Scientist: The target is a DUF4351 domain-containing protein from Actinomadura, possibly one domain of it: MKTESRWYSETANAWIAEGEIKGEIRILFRILANRGIELTEEQRRRIDECMDPELVEAWADRALTVSTADELFA

The starting antibody Fv, numbered sequentially along each chain, is: VH: EVQLVESGGGLVQPGGSLRLSCAASGFTSEYAYFHWVRQAPGKGLEWVASIRVYRGDTYYADSVKGRFTISADTSKNTAYLQMNSLRAEDTAVYYCARLDLDLSKFRRSEYWGQGTLVTVSS VL: DIQMTQSPSSLSASVGDRVTITCRASQSIGYYLAWYQQKPGKAPKLLIYSASILYSGVPSRFSGSRSGTDFTLTISSLQPEDFATYYCQQFYSSSGNYGTFGQGTKVEIK

This is the structural model for those sequences.
């Protein structure tokens, strides 16, 4: 049986890792909002549910230069 | 349709240098990574280096940092691994891998070459 | 420096068996874990990424799961083409770096 200290530490580290992708998604949404790019509810949901951090980073890179949501997903 | 072909392997003495190439052909995304992964005879896989093509970021395993340099030429869809100060423990088959990101389909595609043998021996 | 401890190092199984392979990370890596299959003389093939997401074209008998820092690859009903060596790889990094592989698990015919 793991000690309570070990169980607590492992849980906290897992939440930190999950928070990293959520943080990246939040930054992506801020970029899009600041640039006036509107997403449909489905587009927003698919991004918000994404568990591939490399995809999220690629969208963030493209979001800096596109004018519309359609261009982001082209 | 996408193919990766590694080249540049061979026999070299300790302390020597080699340059590996990984040429990608077929349809590929601008949002891509190249990876070098090696496998010593009878051993497991070891990640060596990666480059994020669209931003130019590079990453190295501690075992090769300072000795190896990864680069890419986007106009040729080719990655390179410059290997300097080679050691016997660098003897391996070197695989190239490429990760393509499809932003429209929310998908990744991963491709591997067949490997090129590097032998470091006196 | 993230160490990936893979077990067992080898196993023998028959066609139709349920096979499980375990990989433990030396620290939390979240869901940033991939599983690969490699046959002799061939390049590795991606099976699972982000701990549990099935790569395109991979048969549904393969699945991945996470419990804390323990990761499991499961083959629900082993097929003749599944005799191979399997590797986990972590790709946890704040910058999206790739990282270390486990030592591998060889799955052999009984």
């Amino acid at each position: 049986m793991k000690t309570e200290s070990r169980w607590y530490s492992e849980t906290a580290n897992a939440w930190i890792a999950e928070g990293e992708i959520k943080g990246e998604i939040r930054i992506l949404f801020r970029i899009l909002a600041n640039r006036g790019i509107e997403l449909t509810e489905e587009q927003r949901r698919r991004i918000d549910e994404c568990m591939d951090p490399e995809l999220v980073e690629a969208w963030a890179d493209r979001a800096l230069t596109v004018s519309t949501a359609d261009e982001l997903f082209a | 349709e996408v193919q990766l072909v590694e080249s540049g392997g061979g026999l070299v003495q300790p302390g020597g240098s080699l340059r590996l190439s990984c040429a990608a052909s077929g349809f590929t995304s601008e949002y891509a990574y190249f990876h070098w992964v090696r496998q010593a005879p009878g051993k497991g896989l070891e990640w060596v280096a990666s480059i994020r093509v669209y931003r130019g970021d590079t990453y190295y395993a501690d075992s090769v940092k300072g000795r190896f340099t990864i680069s890419a030429d986007t106009s040729k869809n080719t990655a390179y691994l410059q290997m300097n100060s080679l050691r016997a423990e660098d003897t391996a088959v070197y695989y190239c891998a490429r990760l393509d990101l499809d932003l429209s389909k929310f998908r990744r595609s991963e491709y591997w070459g067949q490997g090129t043998l590097v032998t470091v021996s006196s | 420096d993230i160490q990936m401890t893979q077990s067992p190092s080898s196993l023998s199984a028959s066609v139709g068996d349920r096979v499980t392979i375990t990989c433990r990370a030396s620290q939390s890596i979240g869901y940033y874990l991939a599983w690969y299959q490699q046959k002799p003389g061939k390049a590795p093939k991606l099976l699972i990424y982000s701990a549990s997401i099935l790569y395109s074209g991979v048969p549904s008998r393969f699945s991945g799961s996470r419990s804390g820092t323990d990761f499991t690859l499961t083959i629900s009903s082993l097929q003749p083409e599944d005799f191979a060596t399997y590797y986990c790889q972590q790709f946890y990094s704040s910058s999206g770096n790739y990282g270390t592989f486990g030592q591998g698990t060889k799955v052999e015919i009984k």

What is the site like?

Colleague: It is mostly helical. The target's acidic Asp52, Glu54, Glu57 and Asp61 lie among its hydrophobic Met51, Leu55, Ala58 and Trp59. All structures and outcomes here are computed predictions, not measurements.

Scientist: I need at least the starting affinity. Do heavy-chain R55P and L99F with light-chain Y32F clear that bar?

Colleague: No, they are predicted to fall far short. Originally, light-chain Tyr32 rests on target Pro53, while heavy-chain Arg55 and Leu99 graze target Asp61 and Glu54. The variant cannot be placed reliably, so the cause is unclear.

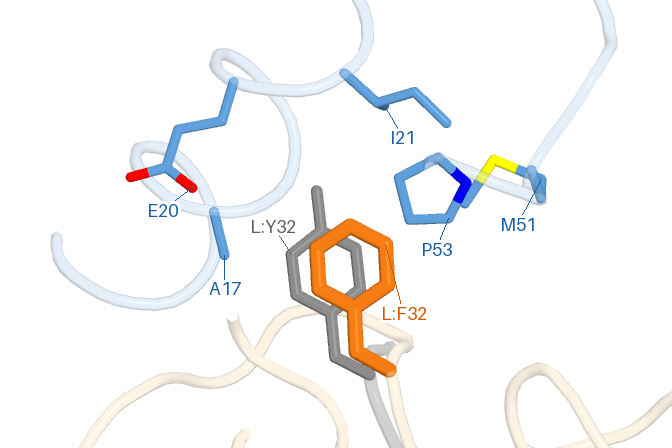
Light-chain Y32F is overlaid on the earlier pose, old side chain gray and new orange, with target residues including Pro53 in blue. The close-ups each come from a single predicted structure, whose polar contacts are dashed; a bond that most other predictions lack is treated as absent in the text.

Scientist: Is binding better with heavy-chain Y31D and L103I plus light-chain S95N?

Colleague: No, it is predicted to be far worse, with no dependable pose. In the incumbent, our best design so far, heavy-chain Tyr31 hydrogen-bonds to target Asp61, and Leu103 packs against target Ala58, Trp59 and Arg62. Light-chain Ser95 has no steady partner. The new aspartate may repel Asp61, but no swap is isolated.

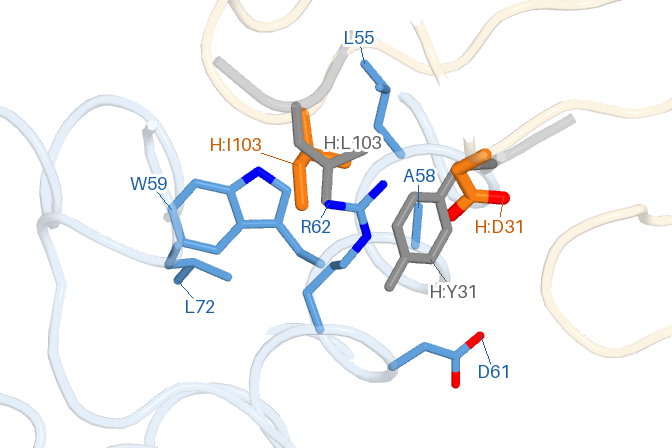
Heavy-chain L103I and Y31D appear with target Ala58, Trp59, Asp61 and Arg62.

Scientist: What is the net effect of heavy-chain L103I with light-chain Y32S?

Colleague: A predicted loss in binding, again with an uncertain pose. Isoleucine branches closer to the backbone and may fit poorly against target Trp59, while serine removes the ring that covers target Pro53. Either could matter.

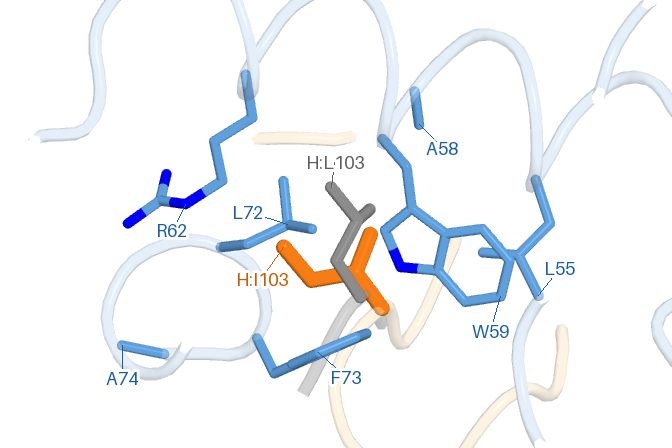
Heavy-chain L103I is shown near target Leu55, Ala58, Trp59 and Arg62.

Scientist: Evaluate heavy-chain L99R, K105L and R107Y.

Colleague: There is no discernible effect on computed affinity, so the incumbent stays. Arg99 gains a salt bridge to target Glu54, Leu105 loses lysine's faint contact with target Arg46, and Tyr107 grazes target Leu55 as arginine does. An added charge pair does not guarantee a gain.

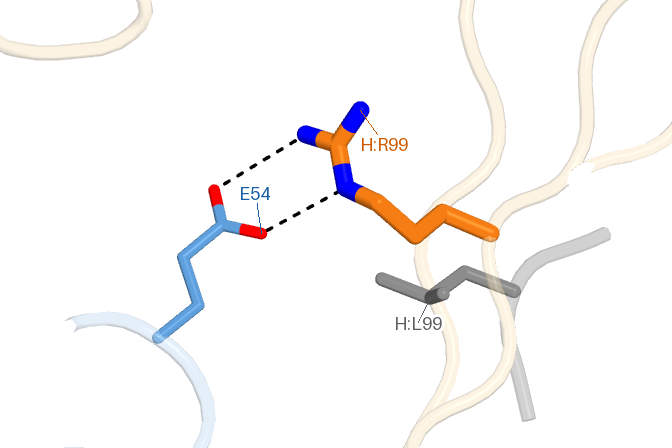
Heavy-chain L99R is drawn with target Glu54.

Scientist: Do heavy-chain F106Y and light-chain S93R leave binding better or worse?

Colleague: Far better in the prediction, and both enter the incumbent. In CDR-L3, Ser93 has no steady contact, whereas Arg93 forms salt bridges with target Glu54 and Glu57. In CDR-H3, Tyr106 keeps the packing against target Arg46, Trp59 and Phe73 but loses Ile47. Matching the acidic patch is a plausible explanation, though the swaps come together.

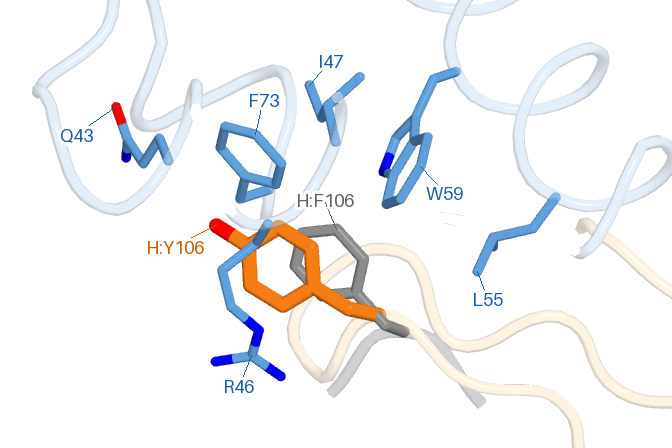
Heavy-chain F106Y appears among target Arg46, Ile47, Trp59 and Phe73.

Scientist: Do heavy-chain L101F and S104G at least match that incumbent?

Colleague: Yes, they are predicted to surpass it, and both carry forward. Phe101 covers target Glu54, Leu55 and Ala58 just as leucine does, and Gly104, like serine, only brushes target Phe73. Glu54 trades a hydrogen bond from heavy-chain Tyr33 for a salt bridge from heavy-chain Arg108. These contacts don't clearly explain the gain.

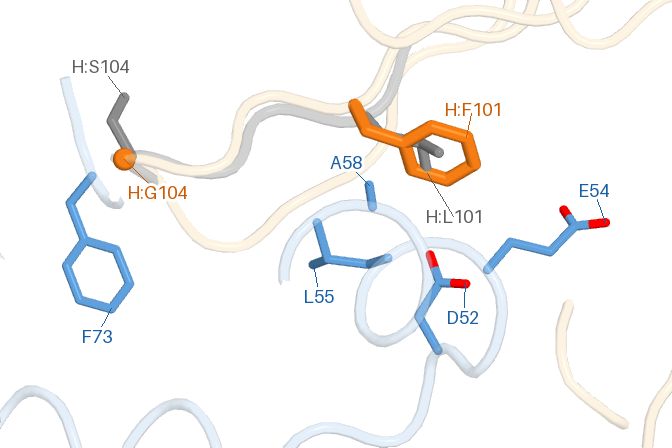
Heavy-chain L101F and S104G are shown with target Glu54, Leu55, Ala58 and Phe73.

Scientist: Does binding improve with heavy-chain F101L and E110S plus light-chain Y32R?

Colleague: No, modelled binding is about the same, and the incumbent stays. Light-chain Arg32 remains against target Pro53, replacing tyrosine's hydrogen bond to target Glu24 with a salt bridge to Glu20. Heavy-chain Leu101 loses contact with target Ala58, and neither residue at 110 steadily engages the target.

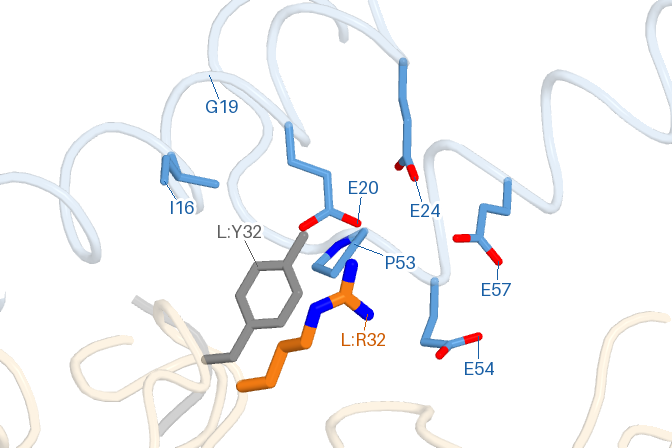
Light-chain Y32R is drawn near target Glu20, Glu24 and Pro53.

Scientist: What is the net effect of just heavy-chain E110S and light-chain Y32R?

Colleague: A net loss in predicted binding. Light-chain Arg32 again gives up the bond to target Glu24, now pairing with Glu54, while heavy-chain Ser110 stays unengaged. Only heavy-chain 101 differs from the previous round, suggesting that leucine accommodates this pair better than phenylalanine.

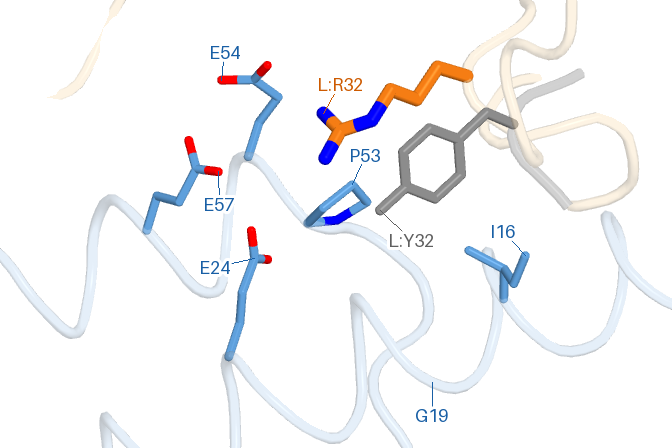
Light-chain Y32R appears beside target Glu24, Pro53 and Glu54.

Scientist: How do heavy-chain Y54F and light-chain Y31Q affect affinity?

Colleague: Computed affinity drops sharply. In CDR-H2, Phe54 keeps tyrosine's contact with target Asp61 but loses Ala58. Light-chain Gln31 reaches target Ile21, where tyrosine has no steady contact, and heavy-chain Leu103 loses target Leu55. Loosened central packing may outweigh the new contacts.

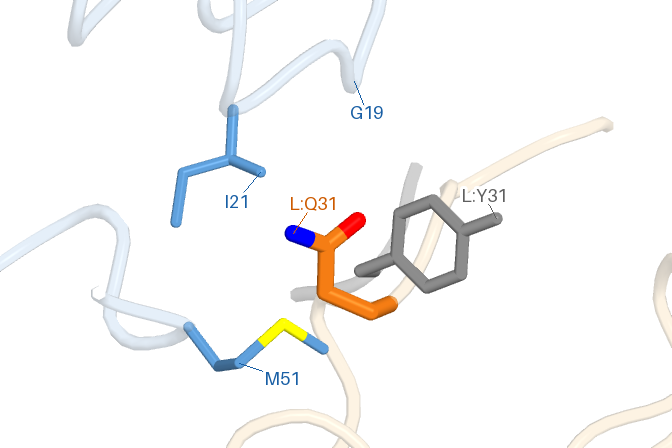
Light-chain Y31Q is shown with target Gly19, Ile21 and Met51.

Scientist: Is binding better or worse with heavy-chain F101L and light-chain N97Q?

Colleague: Neither; predicted binding is about equal, so the incumbent holds. Heavy-chain Leu101 keeps target Glu54 and Leu55 but loses Ala58, and light-chain 97 has no steady contact either way. The ring at 101 seems dispensable.

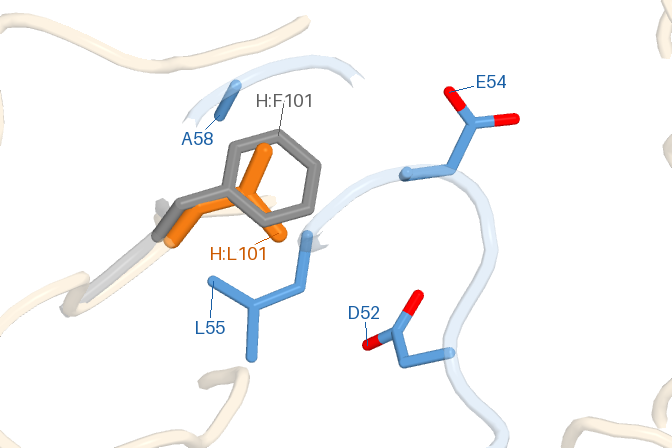
Heavy-chain F101L is drawn against target Glu54, Leu55 and Ala58.

Scientist: Does heavy-chain G104F with light-chain S28G and Y98N clear the incumbent's bar?

Colleague: No, it falls far short in the prediction, with no trustworthy pose. In the incumbent, heavy-chain Gly104 grazes target Phe73, light-chain Ser28 grazes target Ala17, and light-chain Tyr98 hydrogen-bonds to target Glu54. A ring replacing glycine might crowd CDR-H3, but the other swaps could contribute.

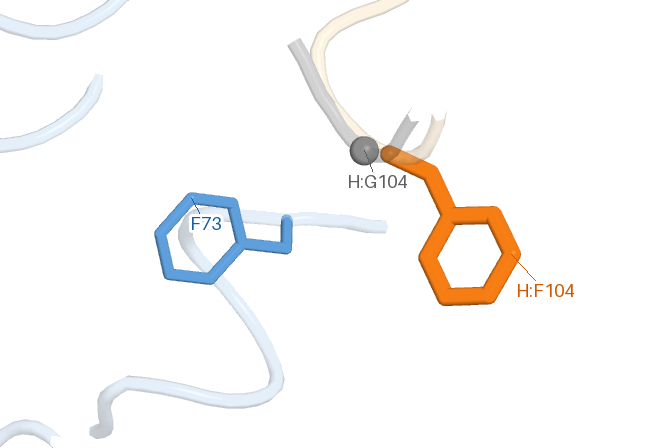
Heavy-chain G104F appears with target Phe73.

Scientist: Is binding better with heavy-chain F101L plus light-chain Y31F and Y98L?

Colleague: Yes, it is predicted to be better, and all three carry forward. Light-chain Phe31 settles against target Met51, a hydrophobic contact the incumbent's tyrosine lacks. Light-chain Leu98 gives up the hydrogen bond to target Glu54, which also exchanges heavy-chain Arg108 for Tyr33. Heavy-chain Leu101 keeps phenylalanine's partners. The Met51 packing may help, but cannot take sole credit.

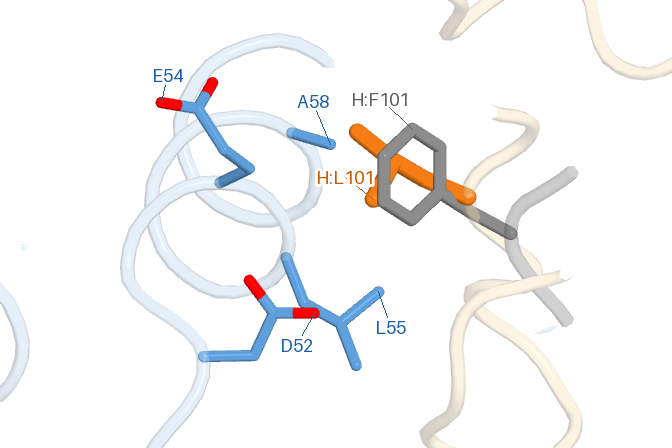
Heavy-chain F101L is shown near target Asp52, Glu54, Leu55 and Ala58.

Scientist: What is the net result of heavy-chain Y31F, R52N and R108N?

Colleague: A large predicted loss, and the pose is unresolved. The swaps remove the hydroxyl from Tyr31, which hydrogen-bonds to target Asp61, and the charges pairing Arg52 with target Glu57 and Arg108 with target Asp52. Together they probably leave the acidic surface poorly matched.

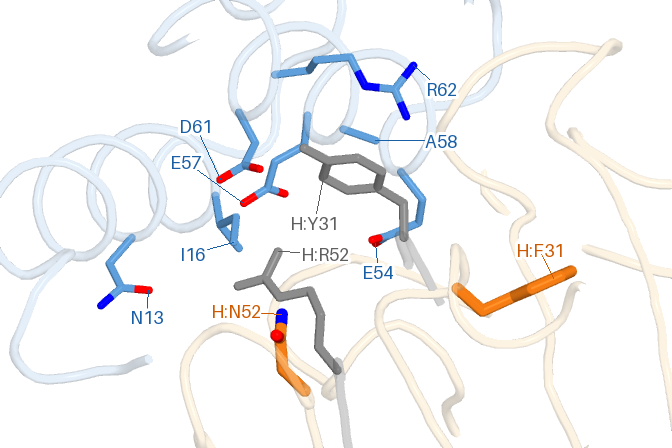
Heavy-chain Y31F and R52N are overlaid on the earlier pose near target Glu57 and Asp61.

Scientist: Evaluate heavy-chain L103E with light-chain S50T.

Colleague: Expected affinity falls steeply, and no reliable pose emerges. Heavy-chain Leu103 nestles among target Leu55, Ala58, Trp59 and Arg62, where burying a carboxylate is probably costly. Light-chain Ser50 hydrogen-bonds to the backbone of target Met51, which threonine's extra methyl could disturb.

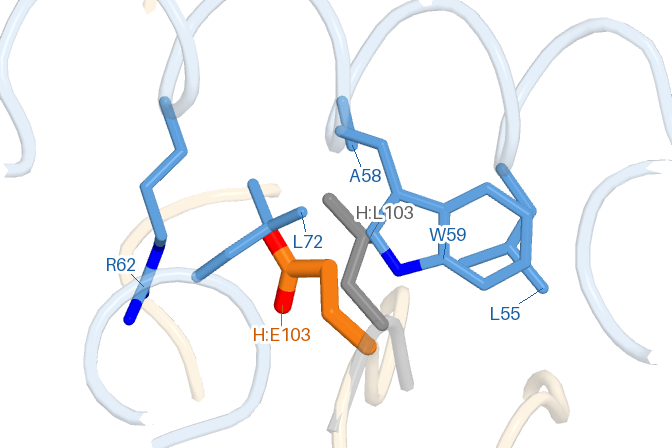
Heavy-chain L103E appears among target Leu55, Ala58, Trp59 and Arg62.

Scientist: Do heavy-chain R55K and L103Y with light-chain F91Y leave binding better or worse?

Colleague: Far worse by prediction, with placement uncertain. In the incumbent, heavy-chain Arg55 only brushes target Asp61, and light-chain Phe91 has no steady contact. That casts suspicion on heavy-chain Tyr103, which may be too bulky for leucine's niche beside target Trp59.

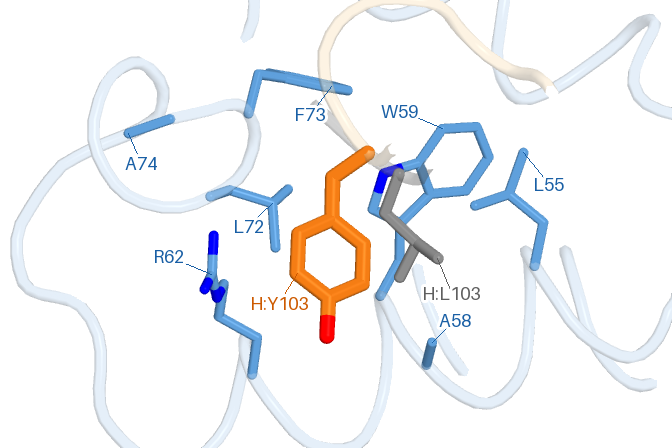
Heavy-chain L103Y is drawn with target Leu55, Trp59, Arg62 and Phe73.

Scientist: Does heavy-chain K105L with light-chain F31Y and R93E at least equal the incumbent?

Colleague: No, modelled binding falls far short, without a convincing pose. Light-chain Glu93 puts negative charge where arginine pairs with target Glu54 and Glu57, so repulsion is plausible. Light-chain Tyr31 may also alter the packing against target Met51, while heavy-chain Lys105 has only a glancing contact with target Arg46 to lose.

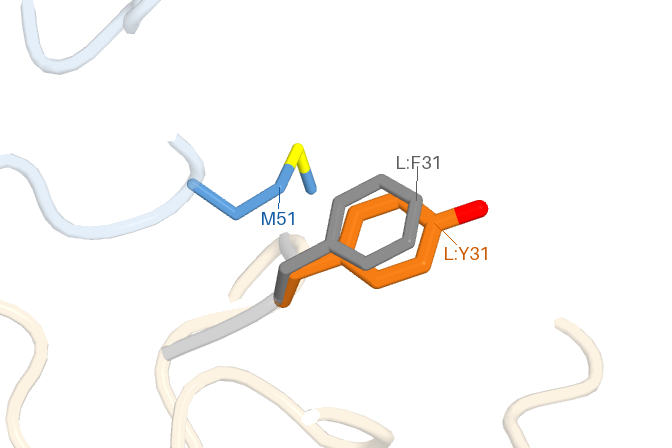
Light-chain F31Y is overlaid on the earlier pose beside target Met51.

Scientist: Which design is best overall?

Colleague: The one carrying heavy-chain S104G and F106Y with light-chain Y31F, S93R and Y98L. It is predicted to bind far better than the start, with a confidently modelled interface: VH: EVQLVESGGGLVQPGGSLRLSCAASGFTSEYAYFHWVRQAPGKGLEWVASIRVYRGDTYYADSVKGRFTISADTSKNTAYLQMNSLRAEDTAVYYCARLDLDLGKYRRSEYWGQGTLVTVSS VL: DIQMTQSPSSLSASVGDRVTITCRASQSIGFYLAWYQQKPGKAPKLLIYSASILYSGVPSRFSGSRSGTDFTLTISSLQPEDFATYYCQQFYRSSGNLGTFGQGTKVEIK

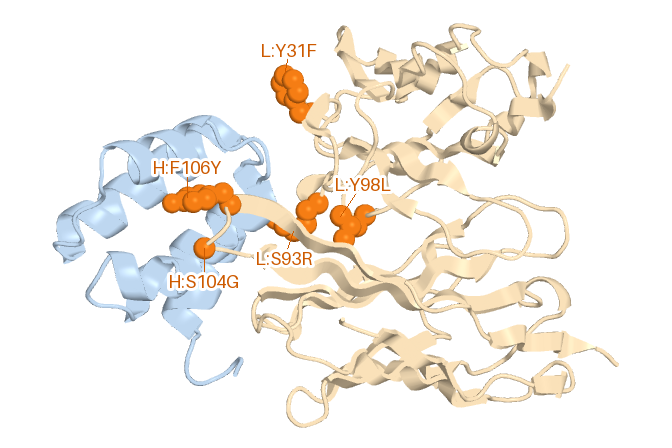
The whole final complex shows the target pale blue and the binder pale orange, with side chains that differ from the start as orange spheres.

Scientist: What does this target want from a binder?

Colleague: The predictions favor positive charges and hydrogen-bond donors facing its acids: light-chain Arg93 at target Glu54 and Glu57, and heavy-chain Arg52, Arg108, Tyr31 and Tyr33 at target Glu57, Asp52, Asp61 and Glu54, respectively. Extra arginines at heavy-chain 99 or light-chain 32 bring no predicted gain in the combinations tried.

They also favor close packing: heavy-chain Leu103 and an aromatic at 106 against target Trp59, leucine or phenylalanine at heavy-chain 101 against target Leu55, heavy-chain Tyr54 against target Ala58, and light-chain Phe31 and Tyr32 over target Met51 and Pro53.

Although every round combines swaps, the predictions argue against replacing heavy-chain Leu103, adding bulk at heavy-chain 104, stripping away the acids' partners, or pointing negative charge at the acidic patch.